# An antibody against a surface-adhesin E family protein from Eikenella

The surface this antibody covers is built mostly from β-strands, with neighbouring loops and a little helix at its edges. It carries aromatic and aliphatic side chains among polar and charged ones. All structures here are computed, and every change in binding is a prediction rather than a laboratory result.

Target sequence: MKKYIFIVLLIGMAAFAQAQTNRWKPIYTDDKGTTTYIDTRTASRNGVWSILVGNNSNYNPNENTGGSYAKIHMRIKCRQRQFATTFFAFYDEEQGERVLRNQGNTAIFHDVIPDSEAERMLEYICRRYR

Starting antibody Fv: VH: QVQLQQSGAELAKPGASVNLSCKASGYTGWFYTDHWVKQRPGQGLEWIGYIIEIIGYISYNQQFKDKATLTADKSSSTAYMQLSRLTYEDSSVYYCARREILAVKASQYENVWGTGTTVTVSS VL: DVLMTQIPLSLPVSLGDQASISCRSSQNLVNSNGISLLEWYLQKPGQSPKLLIYKGSNRYSGVPDRFSGSGSGTDFTLKISRVEAEDLGVYYCFQTALDEDTFGSGTKLEIK

This is the structural model for those sequences.
Amino acid sequence: MKKYIFIVLLIGMAAFAQAQTNRWKPIYTDDKGTTTYIDTRTASRNGVWSILVGNNSNYNPNENTGGSYAKIHMRIKCRQRQFATTFFAFYDEEQGERVLRNQGNTAIFHDVIPDSEAERMLEYICRRYR
Amino acid sequence: QVQLQQSGAELAKPGASVNLSCKASGYTGWFYTDHWVKQRPGQGLEWIGYIIEIIGYISYNQQFKDKATLTADKSSSTAYMQLSRLTYEDSSVYYCARREILAVKASQYENVWGTGTTVTVSS
Amino acid sequence: DVLMTQIPLSLPVSLGDQASISCRSSQNLVNSNGISLLEWYLQKPGQSPKLLIYKGSNRYSGVPDRFSGSGSGTDFTLKISRVEAEDLGVYYCFQTALDEDTFGSGTKLEIK
Repeated sequence: MKKYIFIVLLIGMAAFAQAQTNRWKPIYTDDKGTTTYIDTRTASRNGVWSILVGNNSNYNPNENTGGSYAKIHMRIKCRQRQFATTFFAFYDEEQGERVLRNQGNTAIFHDVIPDSEAERMLEYICRRYR
Repeated sequence: QVQLQQSGAELAKPGASVNLSCKASGYTGWFYTDHWVKQRPGQGLEWIGYIIEIIGYISYNQQFKDKATLTADKSSSTAYMQLSRLTYEDSSVYYCARREILAVKASQYENVWGTGTTVTVSS
Repeated sequence: DVLMTQIPLSLPVSLGDQASISCRSSQNLVNSNGISLLEWYLQKPGQSPKLLIYKGSNRYSGVPDRFSGSGSGTDFTLKISRVEAEDLGVYYCFQTALDEDTFGSGTKLEIK
């Protein structure tokens, strides 16, 4: 009984750690060194959570390390190439988290700007999710 | 050491539109907001909105959402503001300002202003 | 949406005086980490605004230590311990804690 309980706990911890390391998928790094991550757990045709990490930050979303990052939720209209940001927050070590937008159901859609991270996220989602 | 160069003075008639630009040089941050601010002669500062160029996110003061249109061109490091359906009340100096929003240290907390563009609306 | 009120609107001083400027927000400016997202700016005549104080009390790079910010939540104060000629101009508070940013009404610091 005690031996099997210990083994079950160790197996569960290893599986949890692996799930954490695979959740956030890097989909590209731009020419300024900014890396865009997509939350594979919540991604869908209609929307996605993303984390952006600049080249001056050591943040790793799969390990939840220290550093600076932006966290974004987008709703997506693939055909129109439009997006709406329904949640937008920044984190840095001096200022902490600053939520700039949390709009629930009131979505305002914008055309993507060419070569922006929003365009990259939209193209990735629209190719992979139907 | 970011510098913001704003476009030159504009003279326009009521009902017209003008396009203002704000070009950044010497960029050192990776994630910033470009703000637009109105100041009528002898009046206070009014926040118009900001754009986050890298993702194309825009936030407006609701009083300006039907007056101002913010855009950006990443390739030229230039932010733009169009003012539409001009009235005499739009005669003002318009500033752009850049804020580094992911600064790790206080010395990296970038807060840079352009010198302003004067818009004069007259018949 | 957010009302930022400054008092006084005009503050006449003599050089060397102590000066105190209030800023009141209609909404709480504290973020989830307990930080007040309030800034203070000085605009000298004919110039763009310049940042003095961020996060309610932190002096920006190059700002003399005679400037101090205090307060939290909805009520904030900028103090100048000894006014110099270069300090004259209009002072604005500015909040970035909410969906829209907002400037205060402004306080003109001028010679008596």

Heavy-chain residues carry the prefix H:, light-chain residues L:, and target residues none. Numbering runs sequentially along each chain and follows no antibody scheme. Each mutant is made from, and compared with, the template, meaning the best design so far.

## CDR-H1 and the rim of the site

What happens when H:W30T puts a small polar side chain in place of a large aromatic one in CDR-H1? Predicted binding is stronger. The tryptophan lies against T34, L52, V53 and G54 and hydrogen-bonds to N56, whereas the threonine keeps only T34 and G54. The binder shifts, bringing H:L102 onto Y91 and breaking a backbone hydrogen bond between H:I54 and E117. Perhaps the smaller residue lets the rest of the antibody settle more comfortably, which would outweigh the contacts it gives up. This mutant becomes the template.

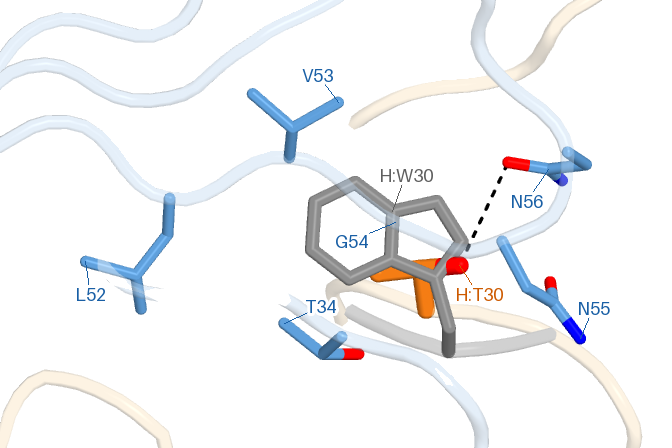
H:W30T beside T34, L52, V53, G54, N55 and N56, with the old side chain in gray, the new one in orange and target residues in blue. The close-ups each come from a single predicted structure, whose polar contacts are dashed; some don't hold up in repeat predictions, and the text doesn't count them.

Does it matter if L:L98E turns a CDR-L3 leucine into an acid? The mutant scores about level with the template. Neither side chain makes a lasting contact with the target, which probably explains why so different a chemistry is tolerated. Elsewhere L:D99 gains a salt bridge to R101 and L:K55 meets Q95, without evident benefit. The template is unchanged.

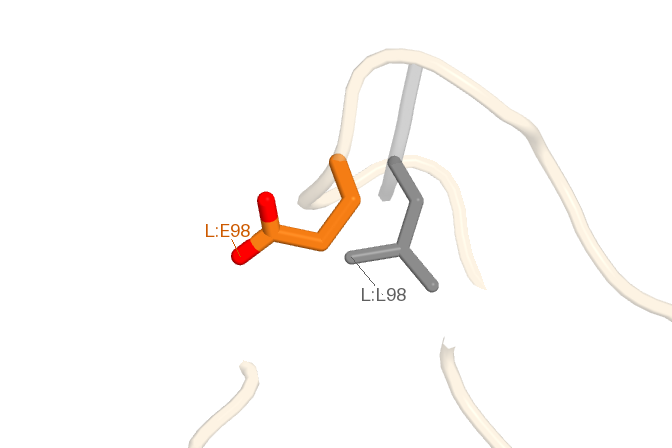
L:L98E, with no target residue near enough to be drawn.

How does the antibody respond to H:A106K in CDR-H3 together with L:S32E in CDR-L1? The modelled interface improves. H:A106 only grazes Q95, and the lysine finds no regular partner. L:S32 brushes E97, while the glutamate instead brushes R98, a plausible match of opposite charges. Meanwhile H:T30 trades its contact with G54 for a hydrogen bond to T34, and H:L102 leaves Y91. These small changes do not clearly explain the gain, and neither substitution can be credited alone. Both pass into the template.

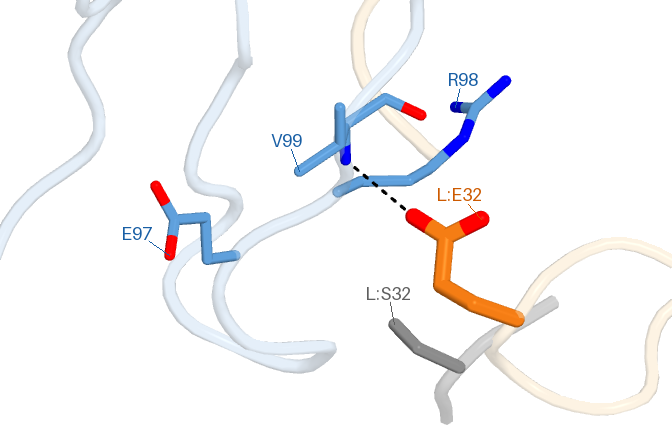
L:S32E near E97, R98 and V99.

## CDR-H2 and CDR-H3 across the strands

What follows when H:Y57F removes a hydroxyl from CDR-H2? The predicted effect is positive. The tyrosine rests on T85 and F88, and the phenylalanine keeps both and adds Q103. Although the tyrosine hydrogen-bonds to R101 in the starting design, that bond is already absent from the template. A hydroxyl without a partner is costly to shield from water, so a plain ring may suit this spot better. H:F57 is carried forward.

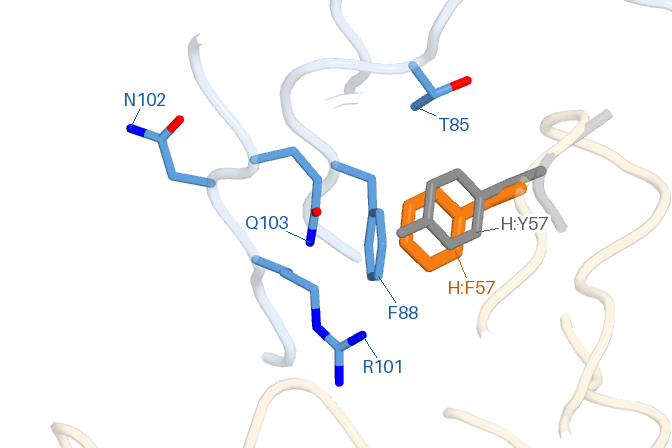
H:Y57F among T85, F88, R101, N102 and Q103.

Suppose H:G56A adds a methyl group in CDR-H2 while L:D99E lengthens an acid in CDR-L3: what then? Predicted binding is much weaker. The glycine just skims F83 and T85, whereas the alanine presses on F83. Either acid at L:99 only skirts R101 and Q103, and H:L102 picks up S68 and Y69. The contacts offer no clear cause, though glycine permits backbone angles and close approaches that alanine does not. The pair is dropped.

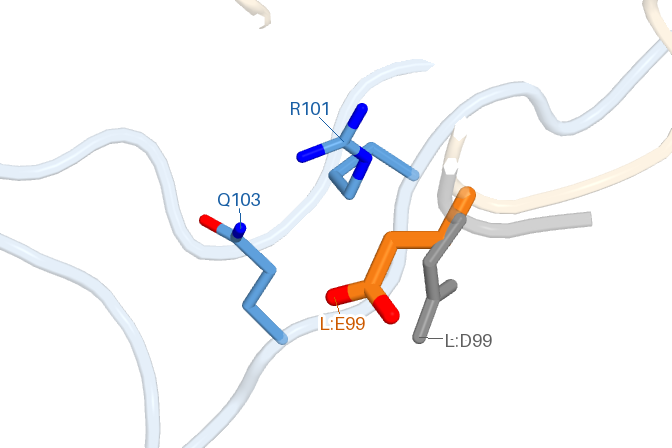
L:D99E near R101 and Q103.

And if H:T30S trims CDR-H1 while H:L102W enlarges CDR-H3? This mutant scores far below the template. The serine hydrogen-bonds to T34 but lacks the threonine's packing against T34 and G54. In the template H:L102 sits on F90, Y91 and D92; the tryptophan loses Y91 and spreads onto S68, Y69 and A70.

The binder also moves. H:F31 reaches G54, H:F57 reaches R101 and L:K55 reaches Q95, but H:I55 loses F90 and its backbone hydrogen bond to T85, and H:K74 loses its salt bridge to D30. The bulky ring may lever the antibody out of position, though the serine could contribute. Neither substitution is kept.

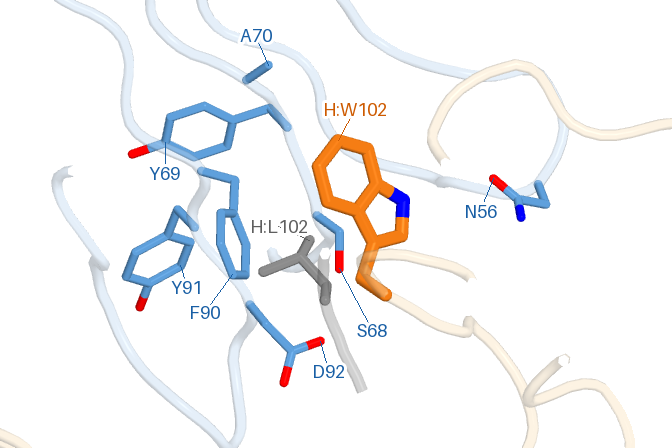
H:L102W with N56, S68, Y69, A70, F90, Y91 and D92.

What comes of pairing H:F57W with H:A103K in CDR-H3? The modelled interface deteriorates sharply. The tryptophan retains the phenylalanine's contacts with T85, F88 and Q103 and adds R101. The lysine forms a salt bridge with E94, where the alanine merely grazes D92 and Q95. Both changes look attractive locally, so the contacts do not account for the result. An exposed salt bridge often repays little of the cost of removing water and immobilising a long side chain. The template stays.

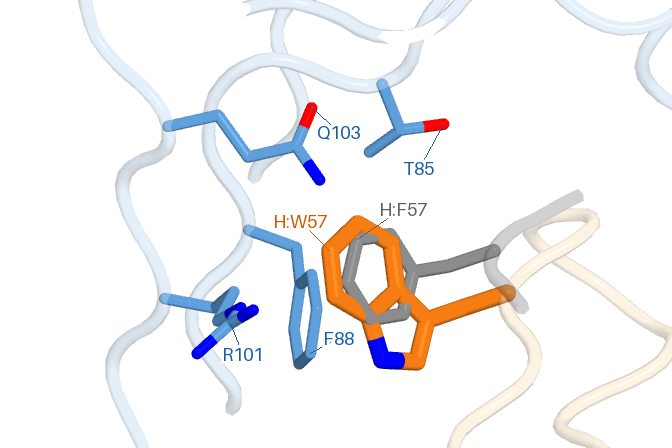
H:F57W against T85, F88, R101 and Q103.

## CDR-H2 between E117 and F83

How does H:F57W fare alongside H:E53A, which removes a charge from CDR-H2? The combination is inferior by the score. H:E53 lies close to the like-charged E117, and the alanine ends that encounter while making no contact of its own. The tryptophan holds T85 and F88 but loses Q103. Any relief from repulsion is apparently too small to carry the pair, and the effect of H:E53A alone remains unknown. Both are set aside.

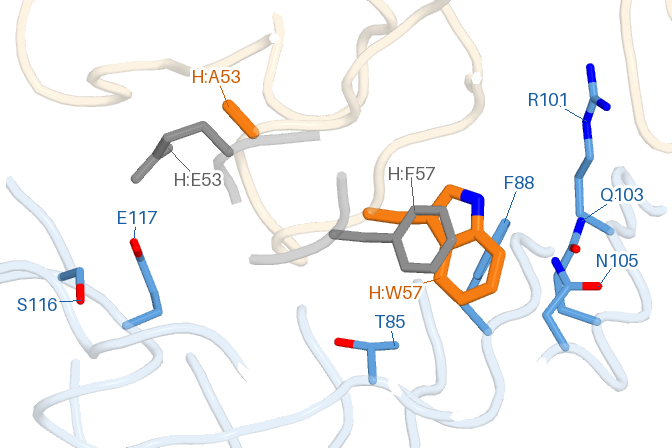
H:F57W and H:E53A with T85, F88, R101, Q103, N105, S116 and E117.

What about H:G56A combined with L:L98H? The predicted effect is negative. Again the alanine leans on F83, where the glycine only skims F83 and T85. The histidine gives up the leucine's faint touch on R101, and L:I35 gains E97. Since L:98 is peripheral and has already tolerated glutamate, suspicion falls on H:G56A, which two lower-scoring mutants share, although it is not isolated in either. The template keeps its glycine and leucine.

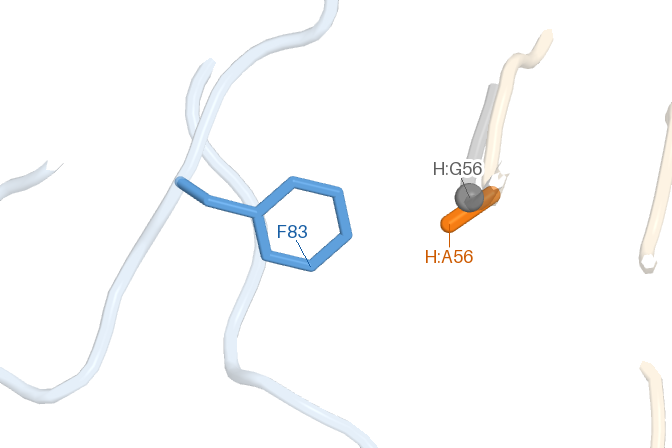
H:G56A next to F83.

What does H:F57W do by itself? Predicted binding is weaker. The larger ring still covers T85 and F88 but exchanges Q103 for N102. With no accompanying substitution, the loss can be assigned to this position. Phenylalanine now outscores both tyrosine and tryptophan, suggesting a site that suits a compact ring with no polar group. H:F57 remains.

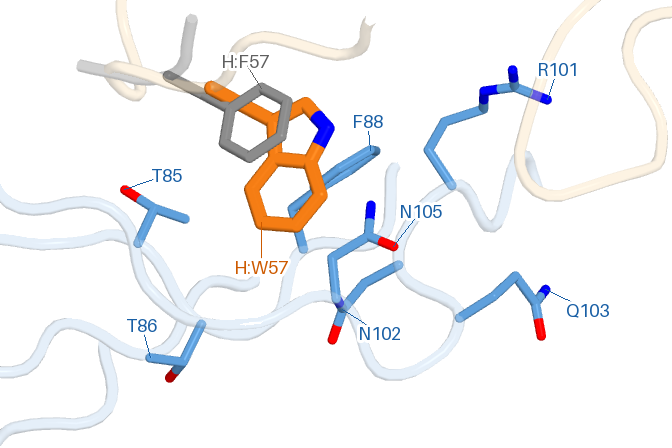
H:F57W among T85, T86, F88, R101, N102, Q103 and N105.

## CDR-H3 at F90

What is the effect of shortening the CDR-H3 leucine with H:L102V? The mutant scores below the template. Leucine reaches F90, Y91 and D92, but valine reaches only D92. A new backbone hydrogen bond from H:A103 to D92 does not make up the difference. Valine is also hydrophobic, so the likely problem is shape: it is a carbon shorter and branches too near the backbone to reach the aromatic residues. The leucine stays.

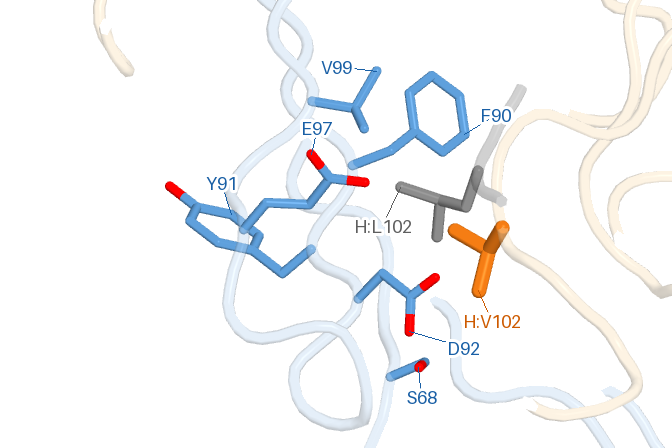
H:L102V with S68, F90, Y91, D92, E97 and V99.

How does H:L102Y behave in company with L:K55N in CDR-L2? The predicted effect is strongly negative. The tyrosine abandons F90, Y91 and D92 for S68. The asparagine only brushes Q95, whereas the lysine forms a salt bridge with E97. As the binder shifts, H:I54 gains T34 and H:F57 swaps F88 for R101, while H:I55 loses both F90 and its hydrogen bond to T85. Lost aromatic packing and the lost charge pair could each matter, and their shares cannot be separated. Neither change enters the template.

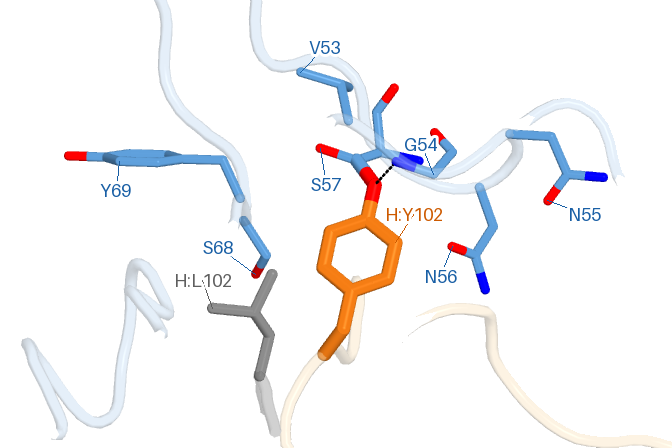
H:L102Y, with the old binder laid onto the new pose, near V53, G54, N55, N56, S57, S68 and Y69.

What if H:L102R and H:A103S make this stretch of CDR-H3 polar? Predicted binding is far weaker. The arginine leaves the leucine's site and scarcely reaches S68, while the serine grazes N56 and S68 in place of the alanine's D92 and Q95. The antibody shifts, gaining contacts from H:F31 to V53 and L:I35 to Q95, and restoring the backbone bond between H:I54 and E117. However, H:I52 and H:I55 both lose F90, and the hydrogen bond to T85 breaks. Uncovering F90 is a likely cost, and the pair is discarded.

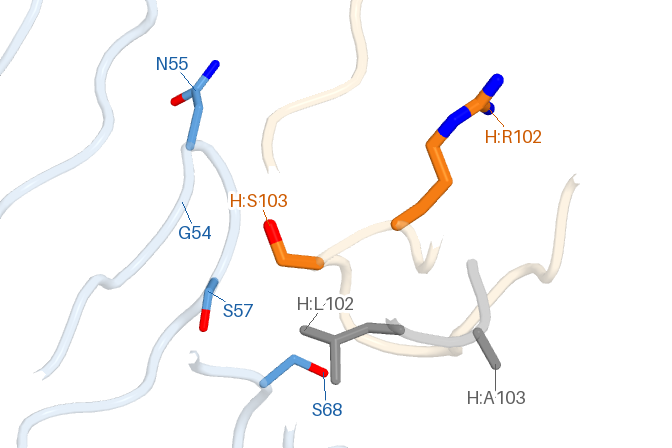
H:L102R and H:A103S, with the old binder laid onto the new pose, near G54, N55, S57 and S68.

## The edge at T34 and L52

What results from the longer hydrophobic side chains of H:T30L and H:I54M, the latter in CDR-H2? The modelled interface deteriorates badly. The leucine keeps the threonine's contact with G54 but loses T34, and the methionine keeps the isoleucine's L52 but loses E117. Beyond them, H:F31 parts from L52, and H:I52 and H:I55 from F90. Both original residues branch at the β-carbon, and their compact shapes may let the neighbouring loops lie close, though neither substitution is tested alone. The template is retained.

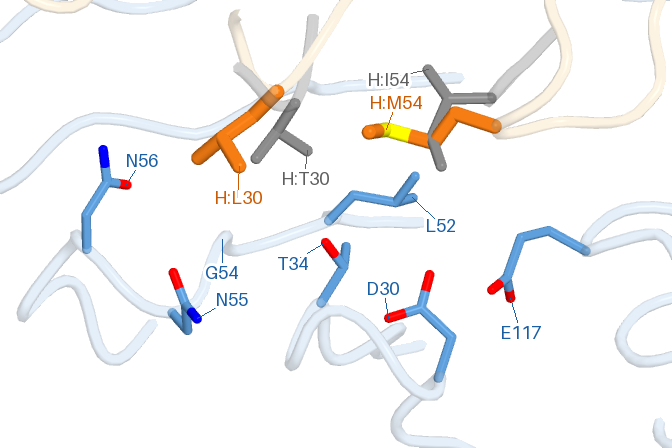
H:I54M and H:T30L with D30, T34, L52, G54, N55, N56 and E117.

## The interface as a whole

The best design carries H:W30T, H:Y57F, H:A106K and L:S32E. It scores far above the starting antibody, and its interface is predicted with confidence.

Its sequence: VH: QVQLQQSGAELAKPGASVNLSCKASGYTGTFYTDHWVKQRPGQGLEWIGYIIEIIGFISYNQQFKDKATLTADKSSSTAYMQLSRLTYEDSSVYYCARREILAVKKSQYENVWGTGTTVTVSS VL: DVLMTQIPLSLPVSLGDQASISCRSSQNLVNENGISLLEWYLQKPGQSPKLLIYKGSNRYSGVPDRFSGSGSGTDFTLKISRVEAEDLGVYYCFQTALDEDTFGSGTKLEIK

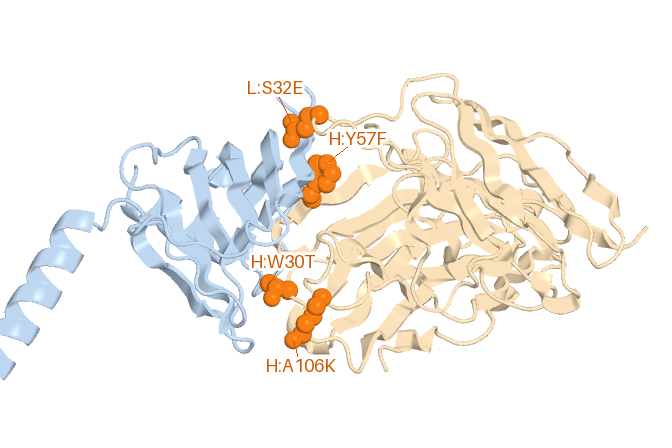
The whole final complex, with the target in pale blue, the binder in pale orange and side chains that differ from the start as orange spheres.

The predictions favor a closely fitted hydrophobic cover over F88 and F90. In the best model, H:F31, H:I52, H:I55, H:I101 and H:L102 surround F90, while H:I52, H:I55 and H:F57 lie on F88, and H:I55 makes a backbone hydrogen bond to T85. Among the residues tried, the target favors leucine at H:102, phenylalanine at H:57 and a compact threonine at H:30. Glycine at H:56 and isoleucine at H:54 are worth keeping, on less direct evidence.

Around this core the model pairs opposite charges, H:K74 with D30 and E117, L:E32 with R98 and L:K55 with E97, and H:Y50 hydrogen-bonds to R101. The individual worth of these contacts is untested. The predictions argue against tryptophan at H:30 or H:57, against shortening H:102 and, from paired substitutions, against making it aromatic or charged. Above all, they disfavor changes that gain contacts at the edge while pulling CDR-H2 away from F90.